Questions at an Antibody Interface: The Flagella Cluster Protein from Halorientalis

The target is the flagella cluster protein from Halorientalis: MEGYDELVSSLTPRQESDSVTIHQNTVGLACPACEEPFDNLIVCKDEYNSLELDFAMDLCTATHDGNPLLFTHKH
The starting design is an antibody Fv, a heavy chain paired with a light chain: VH: QVQLVQSGAEVKKPGSSVKVSCKASGGTFLFYYRSWVRQAPGQGLEWMGGILPYRGTTNYAQKFQGRVTITADESTSTAYMELSSLRSEDTAVYYCARVATPGPGMRELDVWGQGTMVTVSS VL: QSVLTQPPSVSGAPGQRVTISCTGGNSYIGGGNYVHWYQQLPGAAPKLLIYGNTNRASGVPDRFSGSQSGTSASLAITGLQADDEADYYCQSYDSSTRRHFFGGGTQLTVL

In silico complex, binder last:
């Protein structure tokens, strides 16, 4: 994804594990996929990725260096 | 801190074009919308258009459609607004602003440049 | 003519409370459309005061507050000070056209 390092450096890290990294959009950035507001970026690091979502949300997807990126939006 | 610094004042003749620059420092350039807003002497604020630098996506106010061109240069973190076919009524202060998108239906102009006076006179 | 209507002027004495209204149709206020407020001091660029109807921008004192009801929004200023003498603008965003709209502005005089 073009601009990935600039995007991630602007977000607030919330979770770092071997399987996922979660960054929160605390600064009102536009989603690079749809140009609408987004809440979190989830970086998936494993071959198979499992996420537990607390409530319904809309997702935009991208990739960076073979890793799936998920941008969460309010439903 | 986050700053938007605009190019200096300009005096232009009717029928010419003006191109105003807006250099951003602090924060990401790519992932904030950039808006242009003008204010004629003694008048209110008037939104002209904006751009998301990441994809170059532009939106223009209906009044300026066809006369305004907004661009962005990532390498210099600079947005530009060019207004063509200038008339005396285009005499105004031109502001650039950063737009935050914190949620659905919320697009506020959270950081403003100092303004650029453009005078159009014969 | 602006699609957001503000009174052209309001006035108040130091220490008092004033309100500035911003009215529009439900395409511009209410129903998922939010109002933002800006202060423009004489000779200065505008500054964000309130966003999303009610949220204060960083560094804005709590004597500035916003509210929204129906197709109307209000900016309230309590403990009025001479330095509050400025022009105030409301603004909204239409997601269907991706366009922004400002109110006509309100000149606040502190007497």
């Amino acid at each position: 994804m073009e601009g990935y390092d600039e995007l991630v450096s602007s977000l607030t890290p919330r979770q770092e594990s071997d399987s996922v990294t979660i960054h929160q959009n605390t600064v009102g950035l536009a989603c690079p996929a749809c140009e609408e507001p987004f809440d979190n970026l989830i970086v998936c690091k494993d071959e198979y990725n499992s996420l537990e979502l607390d409530f319904a949300m809309d997702l935009c997807t991208a990739t960076h260096d073979g890793n799936p990126l998920l941008f969460t939006h309010k439903h | 801190q986050v700053q938007l610094v605009q190019s200096g004042a300009e005096v232009k003749k009717p029928g010419s074009s003006v191109k105003v620059s807006c250099k951003a420092s602090g924060g990401t350039f790519l992932f904030y919308y950039r808006s242009w807003v003008r204010q004629a002497p003694g008048q209110g604020l008037e939104w002209m258009g904006g751009i998301l630098p990441y994809r170059g996506t532009t939106n223009y106010a209906q009044k300026f459609q066809g006369r305004v061109t907004i661009t962005a240069d990532e390498s210099t973190s600079t947005a530009y607004m060019e207004l063509s076919s200038l008339r005396s009524e285009d005499t105004a202060v031109y502001y650039c602003a950063r737009v935050a998108t914190p949620g659905p239906g919320m697009r506020e102009l959270d950081v403003w440049g100092q303004g650029t006076m453009v005078t159009v006179s014969s | 003519q602006s699609v957001l209507t503000q009174p052209p002027s309001v006035s108040g004495a130091p220490g008092q409370r004033v309100t500035i209204s911003c009215t529009g149709g439900n395409s511009y206020i209410g129903g998922g459309n939010y109002v933002h407020w800006y202060q423009q001091l004489p000779g200065a660029a505008p500054k964000l005061l309130i966003y999303g109807n009610t949220n204060r921008a960083s560094g804005v004192p709590d004597r500035f507050s916003g509210s929204q009801s129906g197709t109307s929004a209000s900016l309230a200023i309590t403990g009025l000070q001479a330095d509050d003498e400025a022009d105030y603008y409301c603004q909204s965003y239409d997601s269907s056209t991706r366009r922004h709209f400002f109110g006509g502005g309100t000149q606040l005089t502190v007497l």

Every structure and every outcome described here is computed, not measured, so real experiments could show binding effects that differ from these. Residues are numbered sequentially along each chain.

Let us begin in the first heavy-chain binding loop, CDR-H1, with the starting design as the reference. What happens if a leucine there gains an aromatic ring, through the substitution heavy-chain L30→F? This variant is predicted to diminish binding strongly, and the reference stays as it is. In the reference, L30 packs against target E6 and also makes a backbone hydrogen bond to it. F30 keeps that hydrogen bond, but its side chain now lies against target E2 and G3. Nearby, heavy-chain Y33 loses its packing on target A30 and its hydrogen bond to the backbone of target E35, while heavy-chain R55 gains a salt bridge with E35. A likely reason for the loss is size: the bulkier ring may unsettle its neighbours more than the new salt bridge repays.

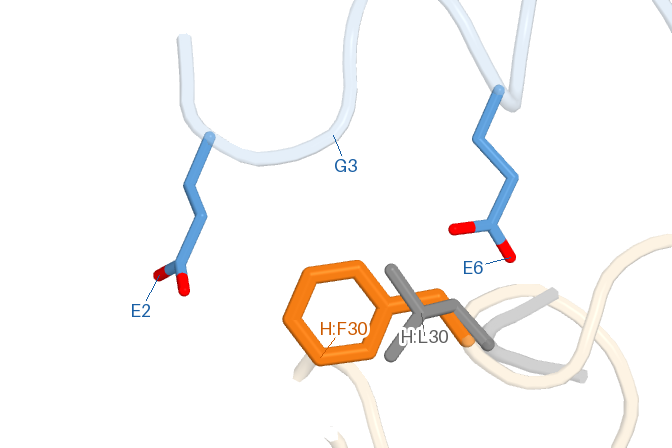
Heavy-chain L30→F with target residues E2, G3 and E6; the old side chain is gray, the new one orange and the target's residues blue. Only one of the repeated predictions is pictured each time, with dashes for its possible hydrogen bonds; some don't hold up in repeat predictions, and the text doesn't count them.

Now move one residue along the same loop. Heavy-chain F31 touches target G3, E6, L7, L29 and P32, and its backbone pairs with that of target A30. What does a single added hydroxyl do here, in F31→Y? It is predicted to diminish binding, so the reference is unchanged. Y31 does gain a hydrogen bond to the backbone of target E2, and it still packs on L7, L29 and P32. Yet it gives up its contacts with G3 and E6, and the backbone hydrogen bonds from heavy-chain F29 and L30 to E6 disappear as well. Perhaps the polar hydroxyl is poorly suited to a place where the ring rests largely on nonpolar neighbours.

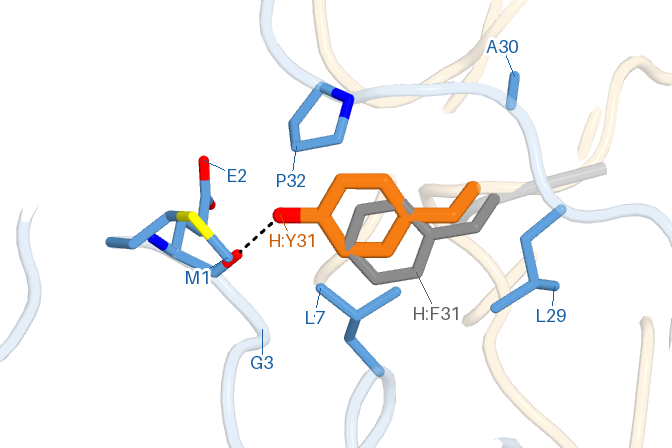
Heavy-chain F31→Y with target residues M1, E2, G3, L7, L29, A30 and P32.

What about charge? In the third heavy-chain loop, CDR-H3, R107 faces an acidic stretch of the target. Suppose it becomes leucine, R107→L. Binding is again predicted to diminish, and the reference stands. The arginine forms a salt bridge with target E36 and packs on target P37, whereas L107 makes no steady contact with the target at all. The simplest inference is that leucine, having no charge, cannot replace the attraction between arginine and glutamate.

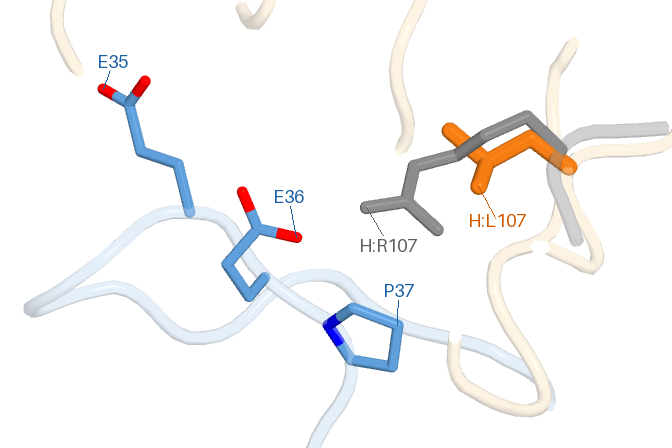
Heavy-chain R107→L with target residues E35, E36 and P37.

Can two changes in different loops be read together? This variant pairs Y54→A in CDR-H2 with P102→R in CDR-H3, both in the heavy chain. Predicted binding comes out about level with the reference, which is therefore kept. Y54 had packed on target E2 and P32 and hydrogen-bonded to the backbone of E2; A54 has no steady target contact. R102, like the proline before it, only grazes the target, near T26, V27, G28 and P37. Around them, heavy-chain R55 gains a salt bridge with target E35, while heavy-chain T101 loses side-chain hydrogen bonds to the backbone of G28 and L29. Gains may be offsetting losses, but with both substitutions made at once, neither one's share can be told.

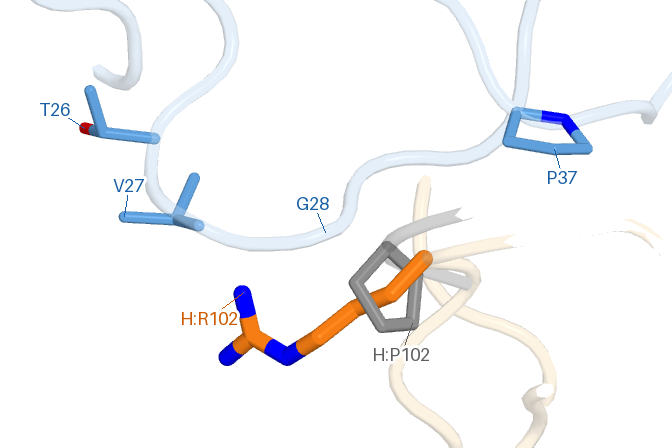
Heavy-chain P102→R with target residues T26, V27, G28 and P37.

So what does position 54 do when it is changed alone? Try a long, flexible side chain in place of the ring: heavy-chain Y54→M. This is predicted to diminish binding, and the reference remains. M54 still packs on target E2, but it loses the tyrosine's contact with P32 and its hydrogen bond to the E2 backbone. Heavy-chain Y33 also loses its contact with target A30 and one of its hydrogen bonds to E35. Methionine has neither a ring nor a hydroxyl, which plausibly accounts for what goes missing at position 54 itself.

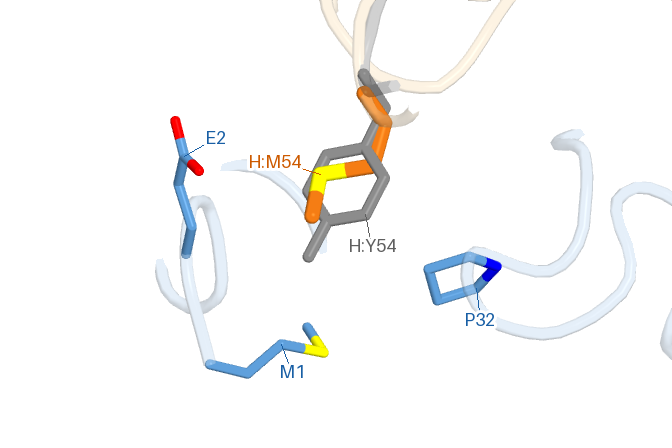
Heavy-chain Y54→M with target residues M1, E2 and P32.

And if the side chain is removed altogether, with heavy-chain Y54→G? Here the predicted drop in binding is large, and the reference is retained. The model no longer places this variant on the target reliably, so there are no new contacts to interpret. What can be said is that glycine offers no side chain to pack on E2 and P32 or to hydrogen-bond to the E2 backbone, and that absence probably matters.

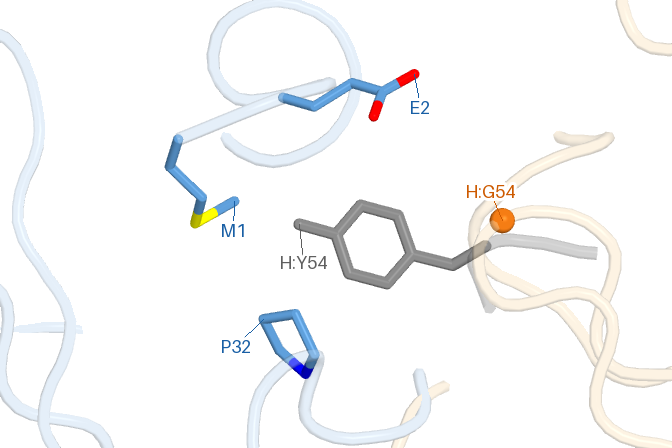
Heavy-chain Y54→G, laid onto the earlier design's pose, with target residues M1, E2 and P32.

Return to CDR-H3, to a residue at the margin of the contact. Heavy-chain A100 comes only lightly near target G28. Does it matter if it grows a little, through A100→V? It does: the variant is predicted to boost binding, and it becomes the new reference. V100 now comes lightly near target V27 as well as G28, and heavy-chain F31 picks up a contact with target M1. These are small changes, so the explanation stays tentative, but a somewhat larger side chain may fill this spot better than alanine does.

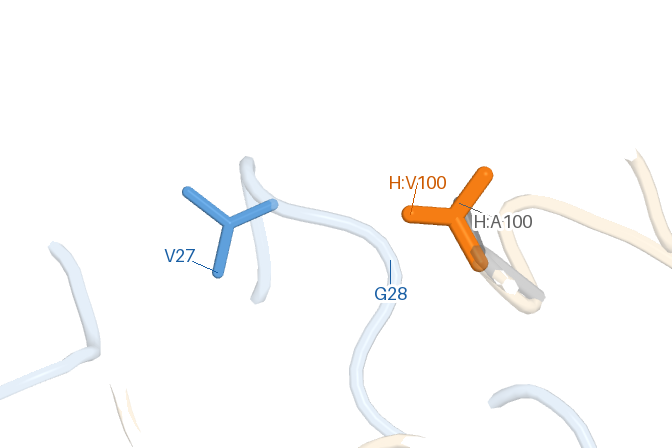
Heavy-chain A100→V with target residues V27 and G28.

Is it valine's size that helps, or its nonpolar character? Heavy-chain V100→T offers a test, because threonine is close to valine in size but carries a hydroxyl. Predicted binding hardly moves, and the valine version stays as the reference. T100 sits lightly by the same two target residues, V27 and G28. That fits the idea that size counts for more than polarity at this position.

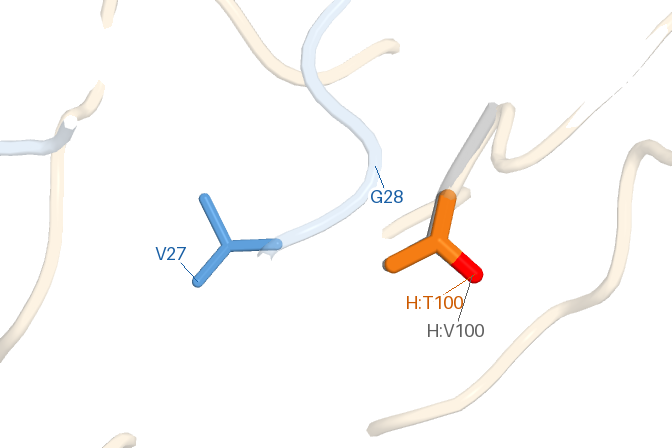
Heavy-chain V100→T with target residues V27 and G28.

Next come two methionines at once, both in the heavy chain: Y33→M in CDR-H1 and T101→M in CDR-H3. What should we expect when a tyrosine that hydrogen-bonds to the target is given up? The pair is predicted to boost binding, and it is carried forward as the reference. Y33 had packed on target A30 and hydrogen-bonded to both the side chain and the backbone of E35; M33 makes no steady contact. M101 keeps the backbone pairing with target G28, loses the threonine's side-chain hydrogen bond there, and now packs on L29, A30, E36 and P37, where the threonine had packed only on P37. Heavy-chain P104 also comes to rest on target K74. The broader contact from the longer, nonpolar M101 may outweigh the lost hydrogen bonds, although no variant separates the two substitutions.

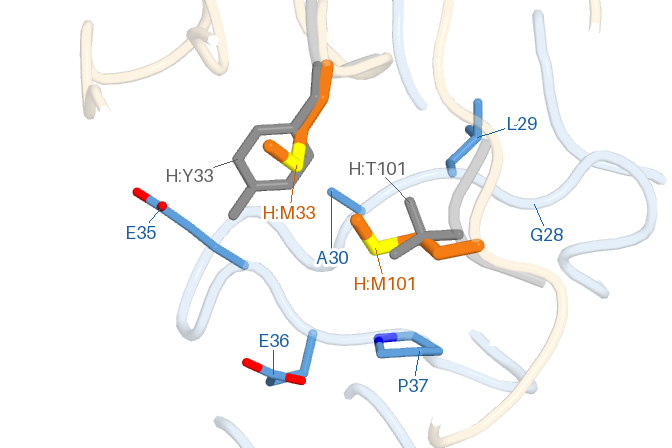
Heavy-chain T101→M and Y33→M with target residues G28, L29, A30, E35, E36 and P37.

With a changed reference, let us ask about position 31 again. What if the phenylalanine shrinks to a branched, nonpolar side chain, F31→V in the heavy chain? Binding is predicted to diminish sharply, and the reference does not change. The model finds no dependable placement for this variant, so its contacts cannot be compared with those F31 makes to G3, E6, L7, L29 and P32. Valine is nonpolar too, so the likelier shortfall is size: it is probably too small to span that group of residues.

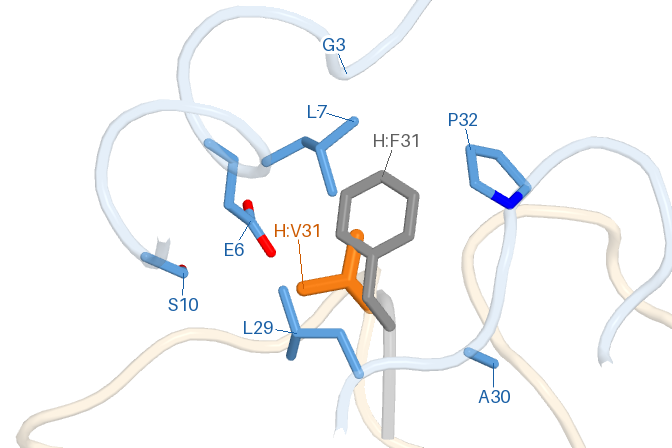
Heavy-chain F31→V with target residues G3, E6, L7, S10, L29, A30 and P32.

Could a ring be useful somewhere that does not yet have one? In CDR-H2, heavy-chain L52 packs on target A30 and E35, and the substitution is L52→F. This one is predicted to boost binding, and it becomes the reference. F52 keeps both of those contacts and extends to target C31 and P32. Heavy-chain M33 now packs on E35, and heavy-chain R55 adds a hydrogen bond to the backbone of target A33. The larger nonpolar ring most likely helps by covering more of this surface.

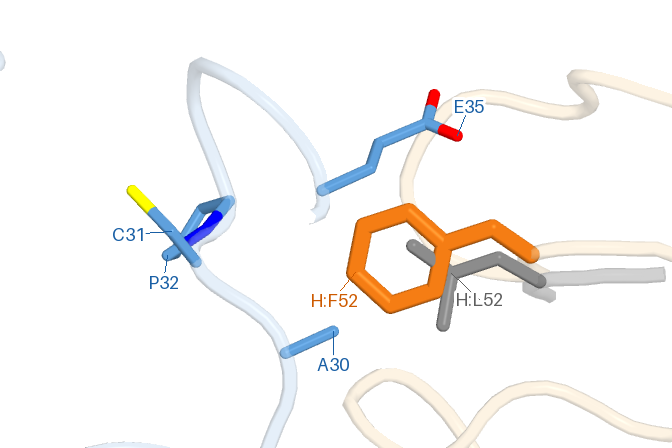
Heavy-chain L52→F with target residues A30, C31, P32 and E35.

Back in CDR-H1, heavy-chain Y32 hydrogen-bonds to the backbone of target V27 and packs on G28 and L29. Does it need to be a tyrosine, or will Y32→H serve? The prediction shows next to no change in binding, and the reference is kept. H32 still hydrogen-bonds to the V27 backbone and still packs on L29, losing only the contact with G28. Elsewhere, heavy-chain T28 gains a contact with target S10 while heavy-chain Y54 loses one with E2. Histidine is also a ring that can hydrogen-bond, which may be why so little is lost.

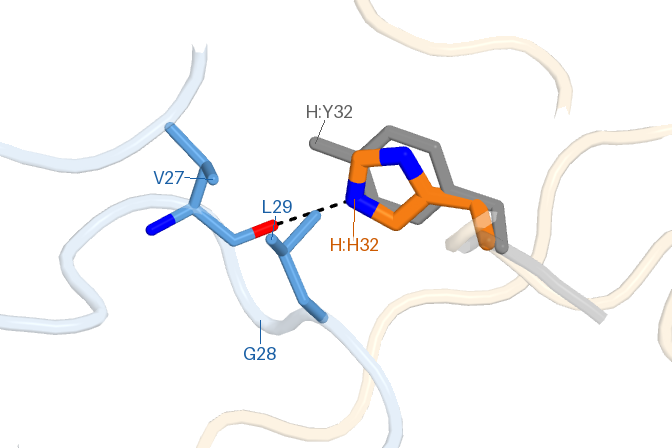
Heavy-chain Y32→H with target residues V27, G28 and L29.

Then what if the ring and the hydrogen bond both go, in heavy-chain Y32→I? Once more, predicted binding is about the same, and the reference is not replaced. I32 cannot hydrogen-bond through its side chain, so the link to the V27 backbone is gone, but the packing on target L29 remains. Heavy-chain V100 now packs on G28, while heavy-chain R55 loses its hydrogen bond to the A33 backbone. Contact with L29 is common to tyrosine, histidine and isoleucine, and may be most of what this position supplies.

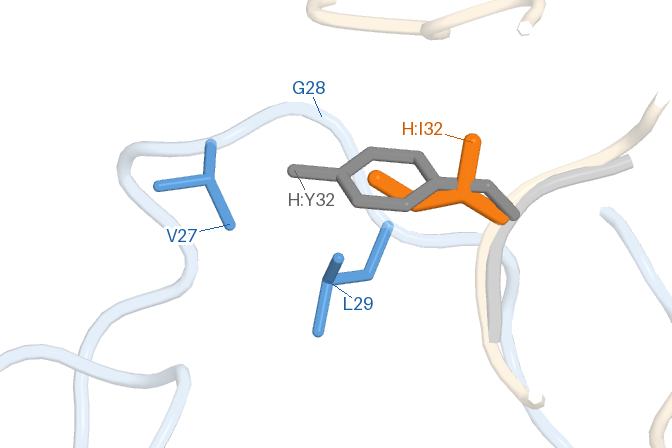
Heavy-chain Y32→I with target residues V27, G28 and L29.

Does position 31 show the same tolerance? F31 now also touches target M1, and the question is heavy-chain F31→L. The variant is predicted to diminish binding by a wide margin, leaving the reference in place. L31 keeps its packing on target L7 and P32 and its backbone pairing with A30, but it loses M1, G3, E6 and L29. The backbone hydrogen bonds from heavy-chain F29 and L30 to E6 vanish too. Leucine is nonpolar but smaller than phenylalanine, and has no flat ring, so it probably covers too little.

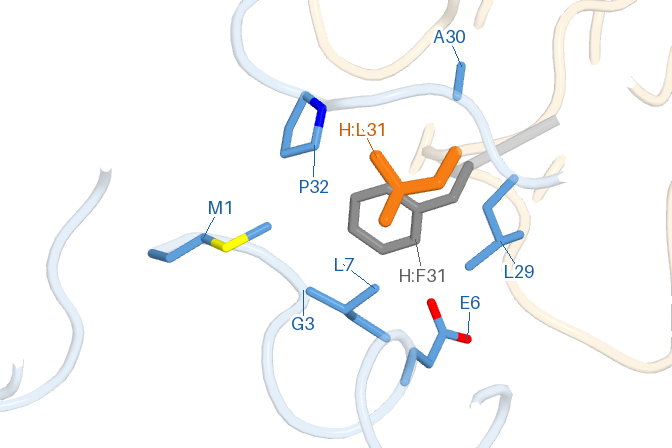
Heavy-chain F31→L with target residues M1, G3, E6, L7, L29, A30 and P32.

One question remains at this residue: can length stand in for a ring, as in heavy-chain F31→M? Binding is predicted to diminish here too, and the reference holds. M31 packs on target L7, L29 and P32 and keeps the backbone pairing with A30, so it recovers the L29 contact that leucine loses. Still, M1, G3 and E6 are out of its reach, and the hydrogen bonds from heavy-chain T28, F29 and L30 to E6 are missing. A flexible chain appears to be a partial substitute for the aromatic ring at best.

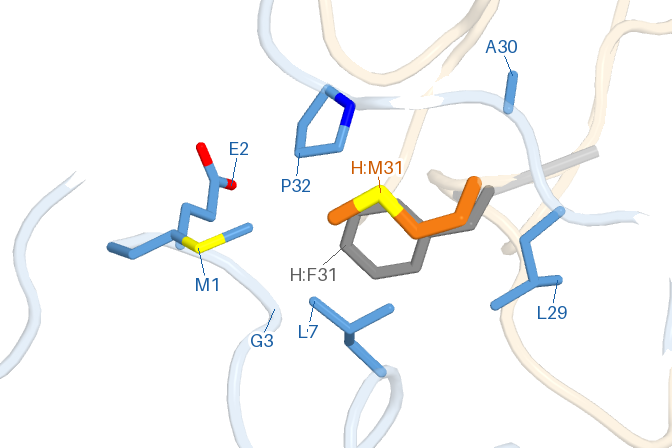
Heavy-chain F31→M with target residues M1, E2, G3, L7, L29, A30 and P32.

The overall best is therefore the reference that emerged from L52→F. It carries four heavy-chain substitutions relative to the start, Y33→M, L52→F, A100→V and T101→M, and its predicted improvement over the starting design is large.

The final design, heavy chain then light chain: VH: QVQLVQSGAEVKKPGSSVKVSCKASGGTFLFYMRSWVRQAPGQGLEWMGGIFPYRGTTNYAQKFQGRVTITADESTSTAYMELSSLRSEDTAVYYCARVVMPGPGMRELDVWGQGTMVTVSS VL: QSVLTQPPSVSGAPGQRVTISCTGGNSYIGGGNYVHWYQQLPGAAPKLLIYGNTNRASGVPDRFSGSQSGTSASLAITGLQADDEADYYCQSYDSSTRRHFFGGGTQLTVL

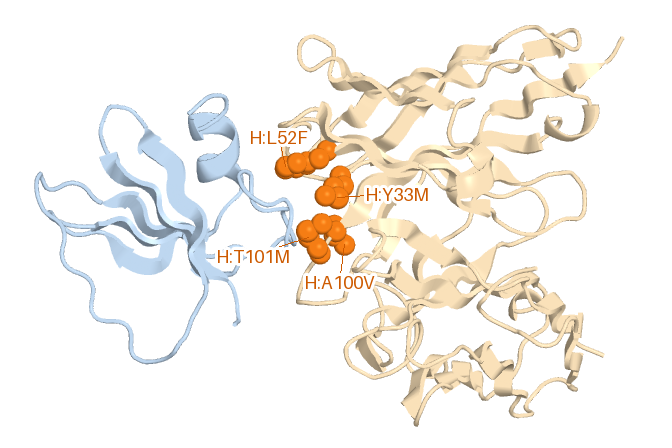
The whole final complex, with the target in pale blue, the binder in pale orange and the side chains that differ from the start as orange spheres.

What, then, does this target want from a binder? The predictions favor a phenylalanine at heavy-chain 31 above all, set against target M1, G3, E6, L7, L29 and P32. Tyrosine, valine, leucine and methionine are all predicted to be weaker there, so avoid both shrinking the ring and adding a hydroxyl to it. They also favor a large nonpolar ring at heavy-chain 52, over A30, C31, P32 and E35, and a side chain of about valine's size at heavy-chain 100, where threonine does equally well.

Near the target's acidic E35 and E36, positive charge looks valuable. Replacing heavy-chain R107 with leucine costs predicted binding; heavy-chain R55 and light-chain R98 also form salt bridges here, though neither is tested. At heavy-chain 54, tyrosine is the safer choice over methionine or glycine, with the reservation that alanine, paired with P102→R, roughly holds its own. Methionines at heavy-chain 33 and 101 are favored as a pair, and the wider packing of M101 is only a probable cause. Heavy-chain 30 prefers leucine to the bulkier phenylalanine, while heavy-chain 32 accepts tyrosine, histidine or isoleucine, which makes it a position with room for change.